The target is a DinB-like domain-containing protein from Propionibacteriaceae, and this sequence may be just one domain of it: MNAIDLMQDCFVRVSDTLPHLLDGLSGDDLLWRPGPKANPMAWLVWHISRCEDSELDALTDIPQAWGQGWQQKFALPYPPEDGGYGQTNEQVAAFNVSDPDLLLGYFYAASARAAKVLEQERAKDLDRIVDTNWNPPVKAGTRLVSVANDITQHLGALGYVRGLVETR

The binding site is almost entirely helical. It combines nonpolar and aromatic side chains with small residues and several aspartates.

The binder is a nanobody of 118 residues, which starts as: QVQLQESGGGLVQPGGSLRLSCIASGRNLWGYVFGWFRQVPGKERTFVSGITAYIGDTYYVNSVKGRFTISRDRAKNTVYLQMNSLKPEDTAVYYCAARHIFRDYDYWGQGTQVTVSS

The two are predicted to dock like this:
């Protein structure tokens, strides 16, 4: 088992878990917020997908799935490049996509791109520098770990909000 | 675990048509890619066509483009291969296969024979 095999296993675990967390829920359930500073489930699914999609840009020339029709389908009142990081409460409240087919459709489109990127990385040096806007500069392997960690953390939050929905 | 069961093979004349079916069973197949492979005796299995389970993106080898159509029914976890304009060189055992999008093909059916008789 090499480093890319390990990273693939991390992404598989998110892909296998995420759709089950949406089972049996209405659009109102998916947009429900546990509190005024909390993110709803639908926003979290979109955010996971945006992280998986956009954060790999330093590793690949494959266009983000977001710009390949999904941004238009979501029609969010956000700038095109917005992935949700640092949004105000008003911006989170404006998130209005609750159709599971849209949410999961984009998630699997982003995952398909991520799968291609991971296979391409199998032939590359993971110690190469891919982003010089940080100190220290970001290595390819570090970026892969960051993406897997980021989407896993938000998957945990999604699971927690699911539990709150069920007990409210 | 994924289990795959093919059906729809048989004997057909050149220019004829067949529709293969592959029923998949297992938990959470949405992150999977299904494929059809074929094998002529004494040769390696070769890719024919594939489809992503949720999105429905399709892939074909050049030799079948325009003649074969892959499709799926998400509700029934079933993948179809519509084979039109069949030629003797399409004669093979056809296998349904599945892989997670992040992995190689790990799951295989038992195969169904397609014979295009001149």
């Amino acid at each position: 088992m090499n480093a890319i095999d390990l990273m693939q296993d991390c992404f598989v675990r998110v892909s296998d878990t995420l759709p089950h967390l949406l089972d049996g829920l209405s659009g109102d359930d998916l947009l429900w917020r546990p509190g005024p500073k909390a993110n709803p489930m639908a926003w979290l699914v979109w955010h996971i997908s945006r992280c998986e999609d956009s954060e790999l840009d330093a590793l690949t020339d494959i266009p983000q799935a977001w710009g390949q029709g999904w941004q238009q389908k979501f029609a969010l009142p956000y700038p095109p490049e917005d992935g949700g990081y640092g949004q105000t409460n008003e911006q989170v409240a404006a998130f209005n996509v609750s159709d599971p087919d849209l949410l999961l459709g984009y998630f699997y489109a982003a995952s398909a791109r991520a799968a291609k990127v991971l296979e391409q990385e199998r032939a590359k040096d993971l110690d190469r520098i891919v982003d010089t806007n940080w100190n220290p500069p970001v290595k390819a392997g570090t970026r892969l770990v960051s993406v897997a960690n980021d989407i896993t953390q938000h998957l945990g939050a999604l699971g927690y909000v699911r539990g709150l929905v069920e007990t409210r | 675990q994924v289990q795959l069961q093919e059906s729809g093979g048989g004997l057909v004349q050149p220019g004829g048509s067949l529709r293969l079916s592959c029923i998949a069973s297992g938990r959470n197949l949405w992150g999977y890619v299904f494929g059809w492979f074929r094998q002529v005796p004494g040769k390696e299995r070769t890719f024919v066509s594939g489809i992503t389970a949720y999105i429905g993106d399709t892939y074909y080898v050049n030799s079948v483009k325009g003649r074969f159509t892959i499709s799926r029914d998400r509700a029934k976890n079933t993948v179809y291969l519509q084979m039109n304009s069949l030629k003797p060189e399409d004669t093979a055992v056809y296998y349904c296969a599945a892989r997670h999008i992040f992995r190689d093909y790990d799951y295989w059916g038992q195969g169904t024979q397609v014979t295009v008789s001149s």

Numbering is sequential along each chain, with no antibody scheme applied. The nanobody's CDR1 loop sits by target P19 and H20, CDR2 lies along target D101 to A109, and CDR3 reaches between the stretches around target V12 and A115.

All structures and shifts in binding here are computed by a model, and none is measured. Each round changes the parent, the best design so far, and is compared with it.

## Round 1: G31→A and Y54→T

In CDR1, G31 grazes target S15 and Y108. In CDR2, Y54 hydrogen-bonds to target D101 and lies against L104, G105 and Y108. What do G31→A and Y54→T do?

Result: The variant is predicted to bind far worse, and the parent stays. The model cannot place it reliably. Threonine is probably too short to replace the ring, though the alanine may contribute.

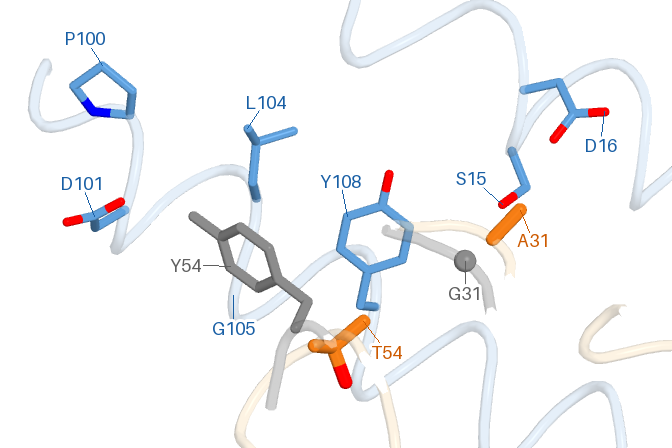
G31→A and Y54→T laid onto the parent's pose near target S15, D101, L104 and Y108, with old side chains gray, new ones orange and target residues blue. Dashes in these pictures mark polar contacts in a single prediction; the text follows the consensus of the predictions, so the two can differ.

## Round 2: F102→I and D106→T

In CDR3, F102 nestles among target F11, V12, S111, A114, A115 and L118, its backbone hydrogen-bonded to Q8. The binder's D106 has no lasting target contact. How do F102→I and D106→T fare?

Result: The pair is predicted to be severely damaging and is dropped. No dependable complex emerges. Branched isoleucine may fit poorly where a flat ring sat, although an indirect effect of D106→T remains possible.

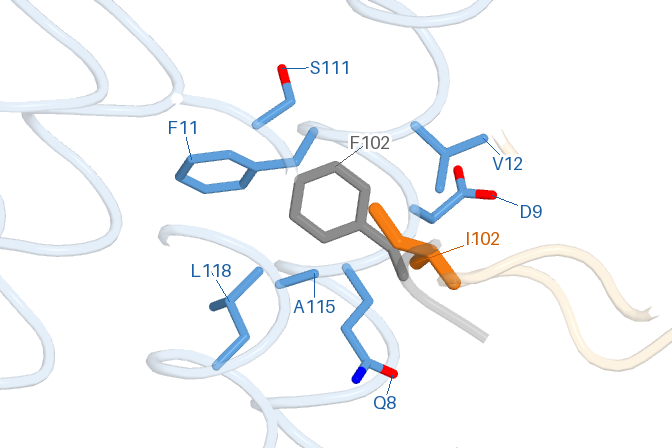
F102→I with target F11, V12, A115 and L118.

## Round 3: I101→K and F102→H

The binder's I101 rests on target A112, next to the pocket holding F102. What follows from I101→K and F102→H?

Result: These changes are expected to reduce affinity sharply, so neither is kept. The binding position is uncertain. A charge and a polar ring both seem ill suited to this largely nonpolar surface.

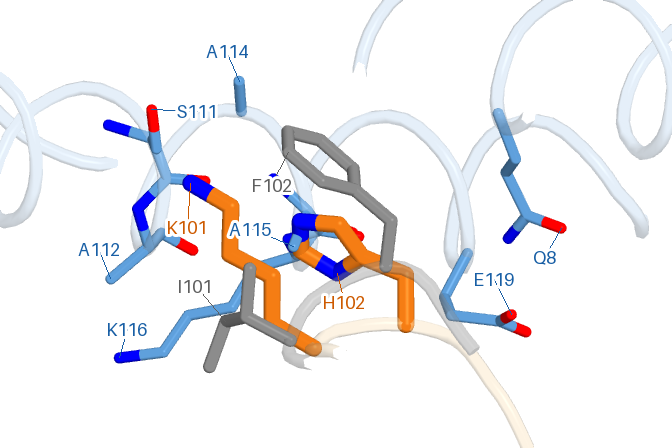
I101→K and F102→H laid onto the parent's pose near target S111, A112 and A115.

## Round 4: R27→S and W30→R

In CDR1, R27 brushes target H20, while W30 leans on target P19 and Y108. What is the effect of R27→S and W30→R?

Result: The variant is predicted to bind better and becomes the parent. S27 still brushes target H20. R30 keeps the contacts with target P19 and Y108 and adds a salt bridge to D23. Arginine's long stem can lie against rings while its charged tip reaches a carboxylate. That plausibly explains the gain, though the two changes are not tested separately.

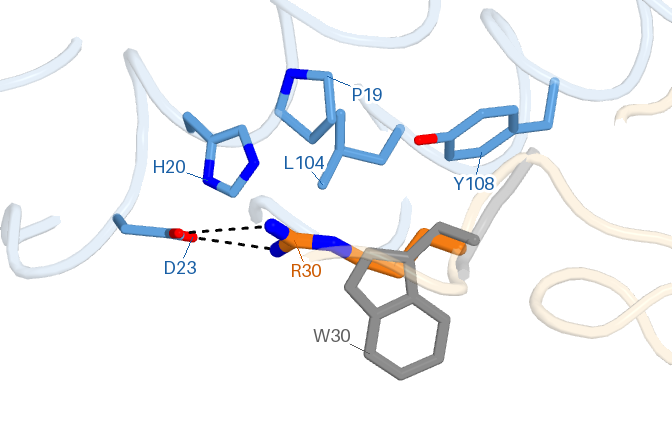
W30→R with target P19, H20, D23 and Y108.

## Round 5: R30→W and H100→S

The binder's R30 now pairs with target D23. In CDR3, H100 touches target V12 and hydrogen-bonds to S15 and D16. Where do R30→W and H100→S lead?

Result: A large loss of affinity is predicted, and the parent is retained. The model finds no convincing arrangement. Tryptophan cannot make the salt bridge, but the starting design docked with it, so suspicion also falls on serine's short reach.

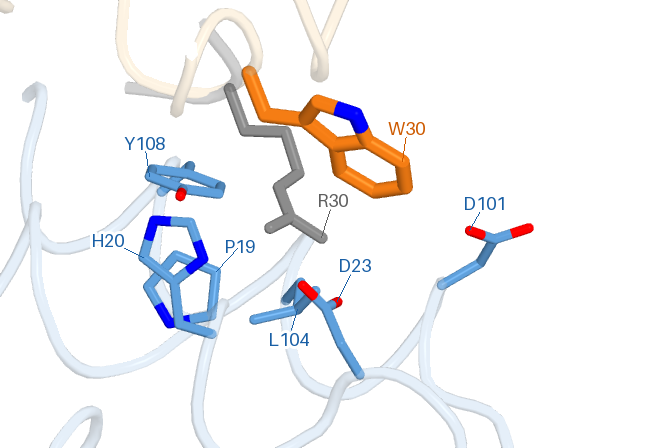
R30→W laid onto the parent's pose near target P19, D23 and Y108.

## Round 6: R30→W and I55→F

In CDR2, I55 sits against target Y108 and A109, while R30 spans target P19, Y108 and D23. What happens with R30→W and I55→F?

Result: This combination is predicted to bind much worse and is set aside. W30 holds only target Y108, while F55 adds target W70. Binder N28 and I101 gain contacts with target P19 and S111, respectively, but Y54 loses target D101 and L104. The bulkier ring may displace its neighbour, compounding the lost salt bridge.

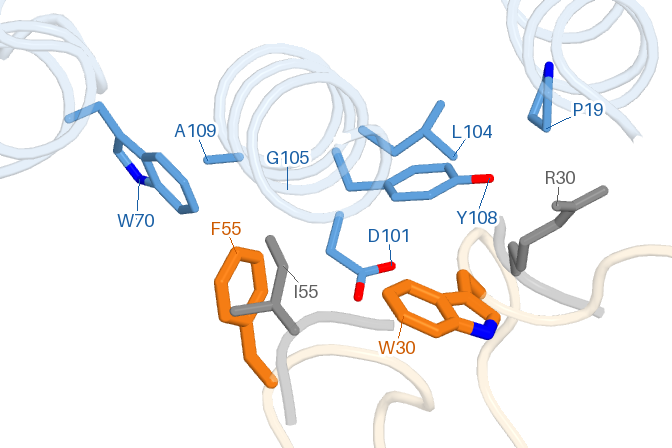
R30→W and I55→F with target P19, W70, Y108 and A109.

## Round 7: G31→L and Y54→N

The binder's G31 skims target S15 and Y108, and Y54 covers the helix from target D101 to Y108. How does the design respond to G31→L and Y54→N?

Result: The changes are predicted to be highly damaging, leaving the parent in place. The nanobody docks differently, and neither new residue holds a stable contact. Leucine may crowd the space glycine left, while asparagine lacks the ring's broad face.

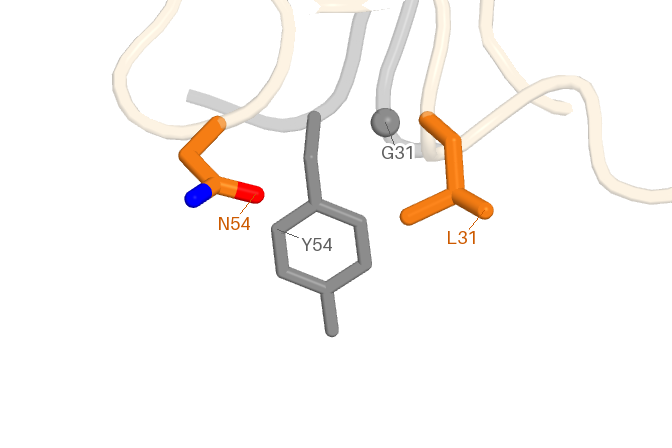
G31→L and Y54→N, with the old binder laid onto the new pose and no target residue near enough to draw.

## Round 8: G31→P and R103→Y

In CDR3, R103 forms a salt bridge with target D9 and touches V12, while G31 lies lightly by target S15 and Y108. What comes of G31→P and R103→Y?

Result: The pair is expected to reduce affinity and is not kept. In an altered pose, P31 has no persistent contact and Y103 only grazes target N39. Losing the charge pair could be responsible, as could proline's constraint on the loop.

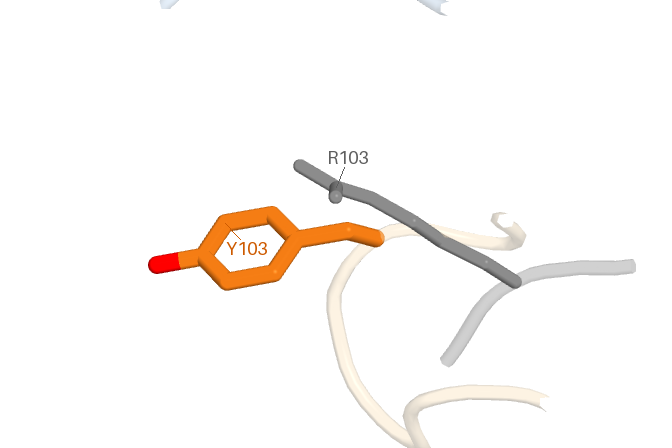
R103→Y, with the old binder laid onto the new pose and no target residue near enough to draw.

## Round 9: H100→N and F102→L

The binder's H100 bonds to target S15 and D16, and F102 occupies the pocket between target F11 and L118. What do H100→N and F102→L bring?

Result: The model predicts far worse binding, so the parent continues. No trustworthy pose is found. Asparagine can hydrogen-bond and leucine is hydrophobic, but each may lack the shape of the ring it replaces.

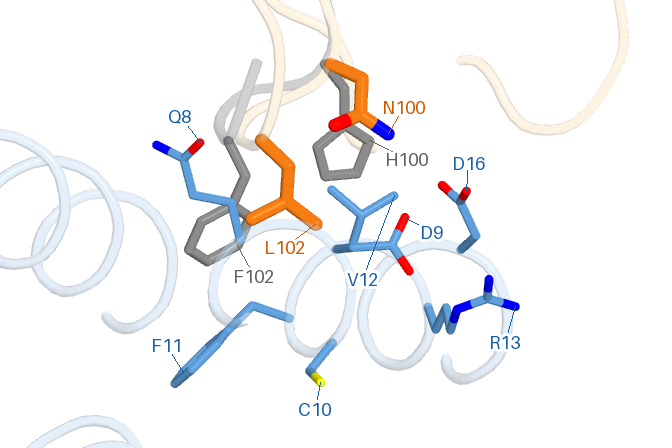
H100→N and F102→L laid onto the parent's pose near target F11, V12 and D16.

## Round 10: Y54→M and F102→L

The binder's Y54 lies over target L104, G105 and Y108, while F102 meets target F11, V12 and their neighbours. How do Y54→M and F102→L perform?

Result: Together they are expected to reduce affinity greatly, and both are discarded. The docking is again unresolved. Nonpolar character alone may not be enough at one or both positions.

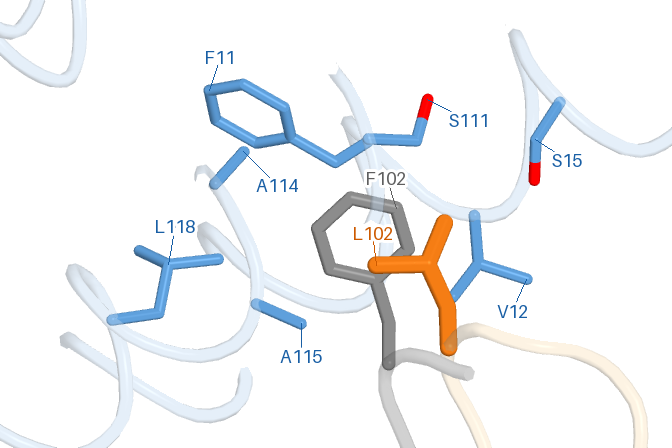
F102→L with target F11, V12, A115 and L118.

## Round 11: Y54→F and I55→L

The binder's Y54 hydrogen-bonds to target D101, and neighbouring I55 touches target Y108 and A109. What is the outcome of Y54→F and I55→L?

Result: The pair is predicted to be advantageous, and this variant becomes the parent. F54 gives up the hydrogen bond but still lies against target D101, L104, G105 and Y108. L55 keeps the earlier contacts and adds target W70 and G105. The ring at 54 appears to matter more than its hydroxyl, and leucine may fit the adjoining surface more fully. Neither change can be credited alone.

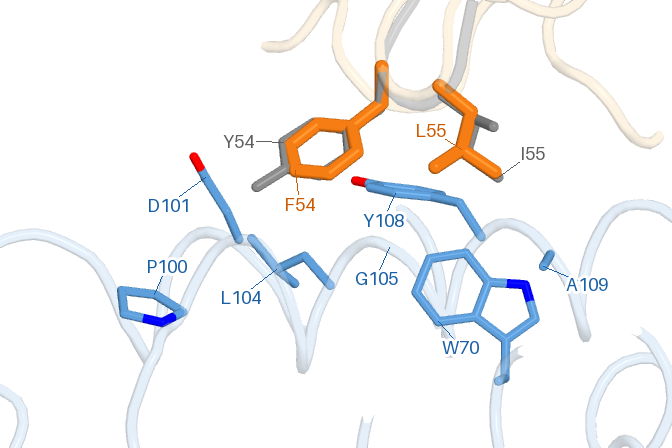
Y54→F and I55→L with target W70, D101, L104, G105, Y108 and A109.

## Round 12: G31→A and I101→V

The binder's G31 just reaches target S15 and Y108, and I101 rests on target A112. What difference do G31→A and I101→V make?

Result: The variant is predicted to bind worse and is dropped. V101 still meets target A112, and A31 adds a faint contact with target D16. Binder N28 now only touches D16, having lost its hydrogen bond to that residue's backbone. R30 loses target P19, and H100 loses its bond to target S15. The added methyl may nudge the loops apart from the target, though valine could share the blame.

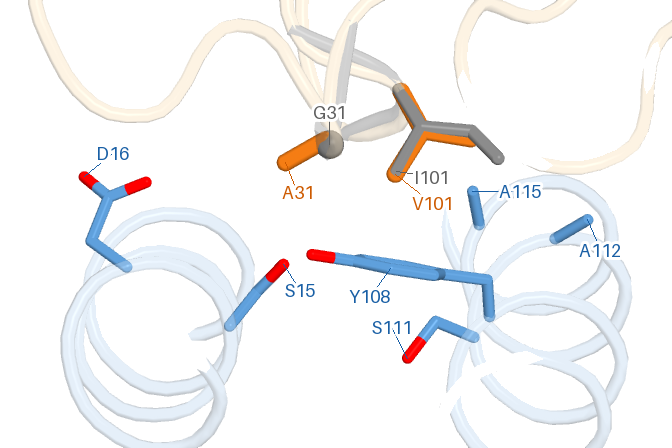
G31→A and I101→V with target S15, D16, Y108 and A112.

## Round 13: G31→H and F102→D

The binder's G31 sits by target S15 and Y108, and F102 is flanked by target V12 and A115. What about G31→H and F102→D?

Result: The changes are predicted to be very damaging, and the parent stands. The model settles on no reliable pose. Burying a carboxylate among nonpolar groups is usually costly, and histidine may be too large for position 31.

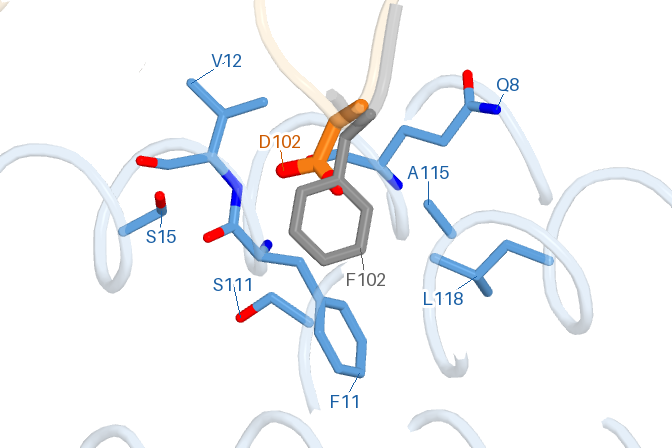
F102→D laid onto the parent's pose near target F11, V12, A115 and L118.

## Round 14: L55→V and I101→V

The binder's L55 contacts target W70, G105, Y108 and A109, while I101 contacts target A112. How do L55→V and I101→V compare?

Result: This pair is expected to reduce affinity, so it is not carried forward. V101 keeps target A112, but V55 retains only target G105. Lost reach at 55 is a likely cause, although I101→V also appears in round 12 and may carry its own cost.

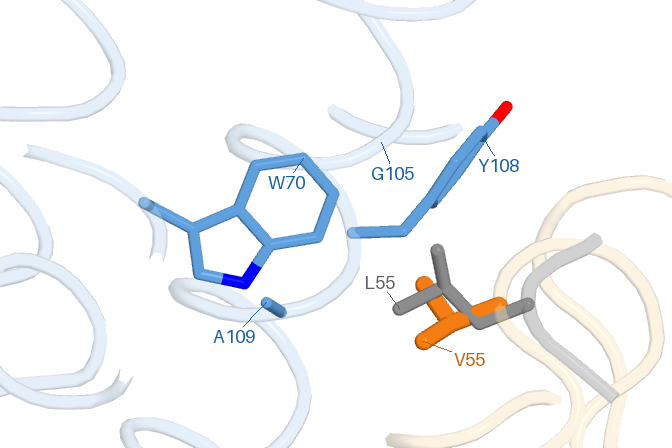
L55→V with target W70, G105, Y108 and A109.

## Round 15: H100→N and F102→N

The binder's H100 links to target S15 and D16, with F102 in the pocket alongside. What do H100→N and F102→N produce?

Result: Much worse binding is predicted, and the parent is unchanged. The nanobody cannot be positioned with confidence. A small polar amide would probably leave the pocket underfilled, and the histidine's bonds may be lost too.

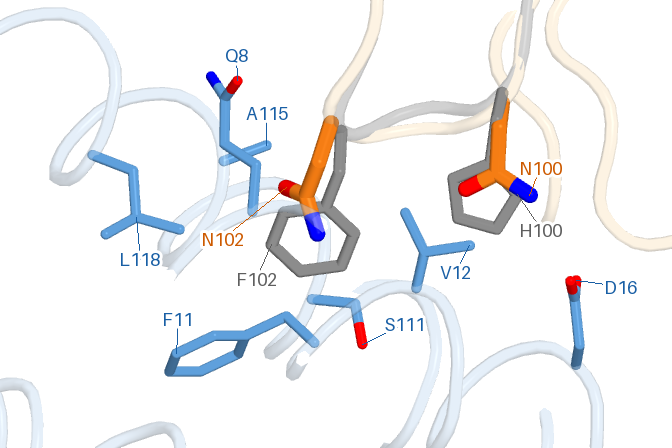
H100→N and F102→N laid onto the parent's pose near target F11, V12, D16 and A115.

## Round 16: R30→Y and I101→D

The binder's R30 touches target P19 and Y108 and pairs with D23, while I101 covers target A112. What is the effect of R30→Y and I101→D?

Result: The variant is predicted to bind far worse and is passed over. Its placement is unclear. Tyrosine cannot form the salt bridge, and aspartate would set a charge against a methyl group, so either could hurt.

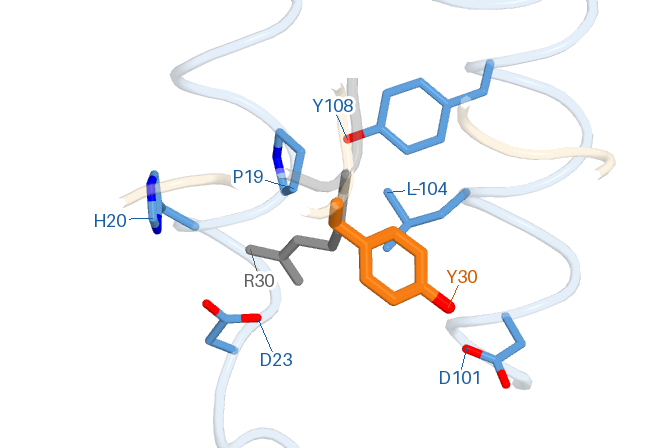
R30→Y laid onto the parent's pose near target P19, D23 and Y108.

## Round 17: R30→W and F102→A

The binder's R30 reaches target D23, and F102 fills the space by target F11, V12 and L118. How do R30→W and F102→A fare?

Result: The pair is expected to reduce affinity steeply and is dropped. No credible complex forms in the model. Alanine would leave most of the pocket empty, probably adding to the cost of the missing salt bridge.

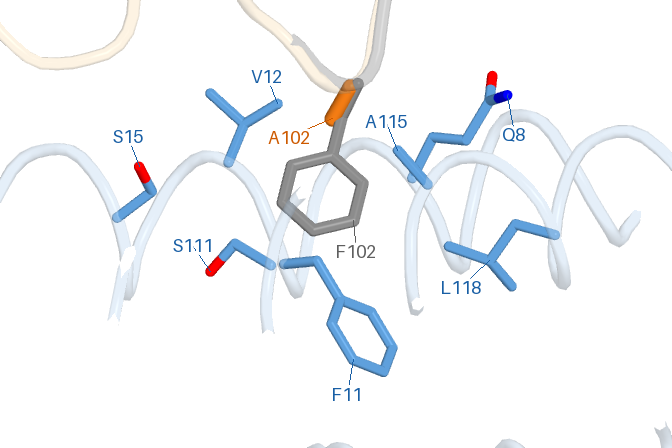
F102→A laid onto the parent's pose near target F11, V12, A115 and L118.

## The final design

The best design is the round 11 variant, carrying R27→S, W30→R, Y54→F and I55→L: QVQLQESGGGLVQPGGSLRLSCIASGSNLRGYVFGWFRQVPGKERTFVSGITAFLGDTYYVNSVKGRFTISRDRAKNTVYLQMNSLKPEDTAVYYCAARHIFRDYDYWGQGTQVTVSS

It is predicted to bind far better than the start, with a confidently modelled interface that also includes a salt bridge from framework R74 to target D101.

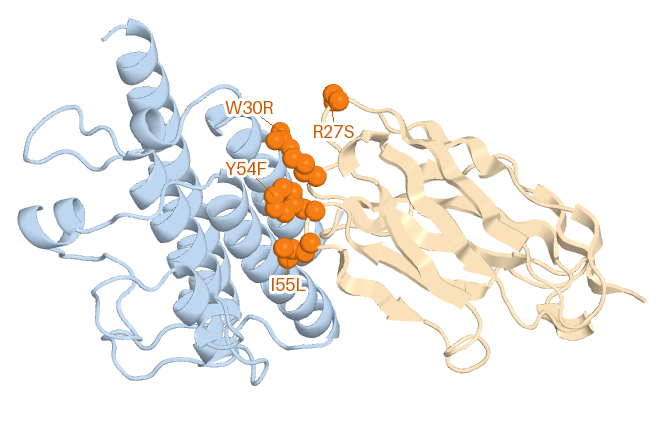
The final complex, with the target pale blue, the binder pale orange and side chains that differ from the start as orange spheres.

## What this target wants

The predictions favor a nonpolar core edged with polar partners. In CDR3, that means phenylalanine at 102 in the pocket around target F11, V12, A115 and L118, and isoleucine at 101 over target A112. In CDR2, they favor an aromatic ring at 54, with no need for a hydroxyl, and leucine at 55 reaching toward target W70.

Around that core, the favored design pairs arginines at 30, 74 and 103 with target D23, D101 and D9, respectively. Binder H100 hydrogen-bonds to target S15 and D16, N28 bonds to the backbone of target D16, and position 31 remains glycine.

The predictions argue against replacing the rings at 100 and 102, putting a nonaromatic residue at 54, adding charge at 101 or 102, enlarging 31, or using valine or phenylalanine at 55. Because every change comes with a partner, these preferences are inferences from paired results.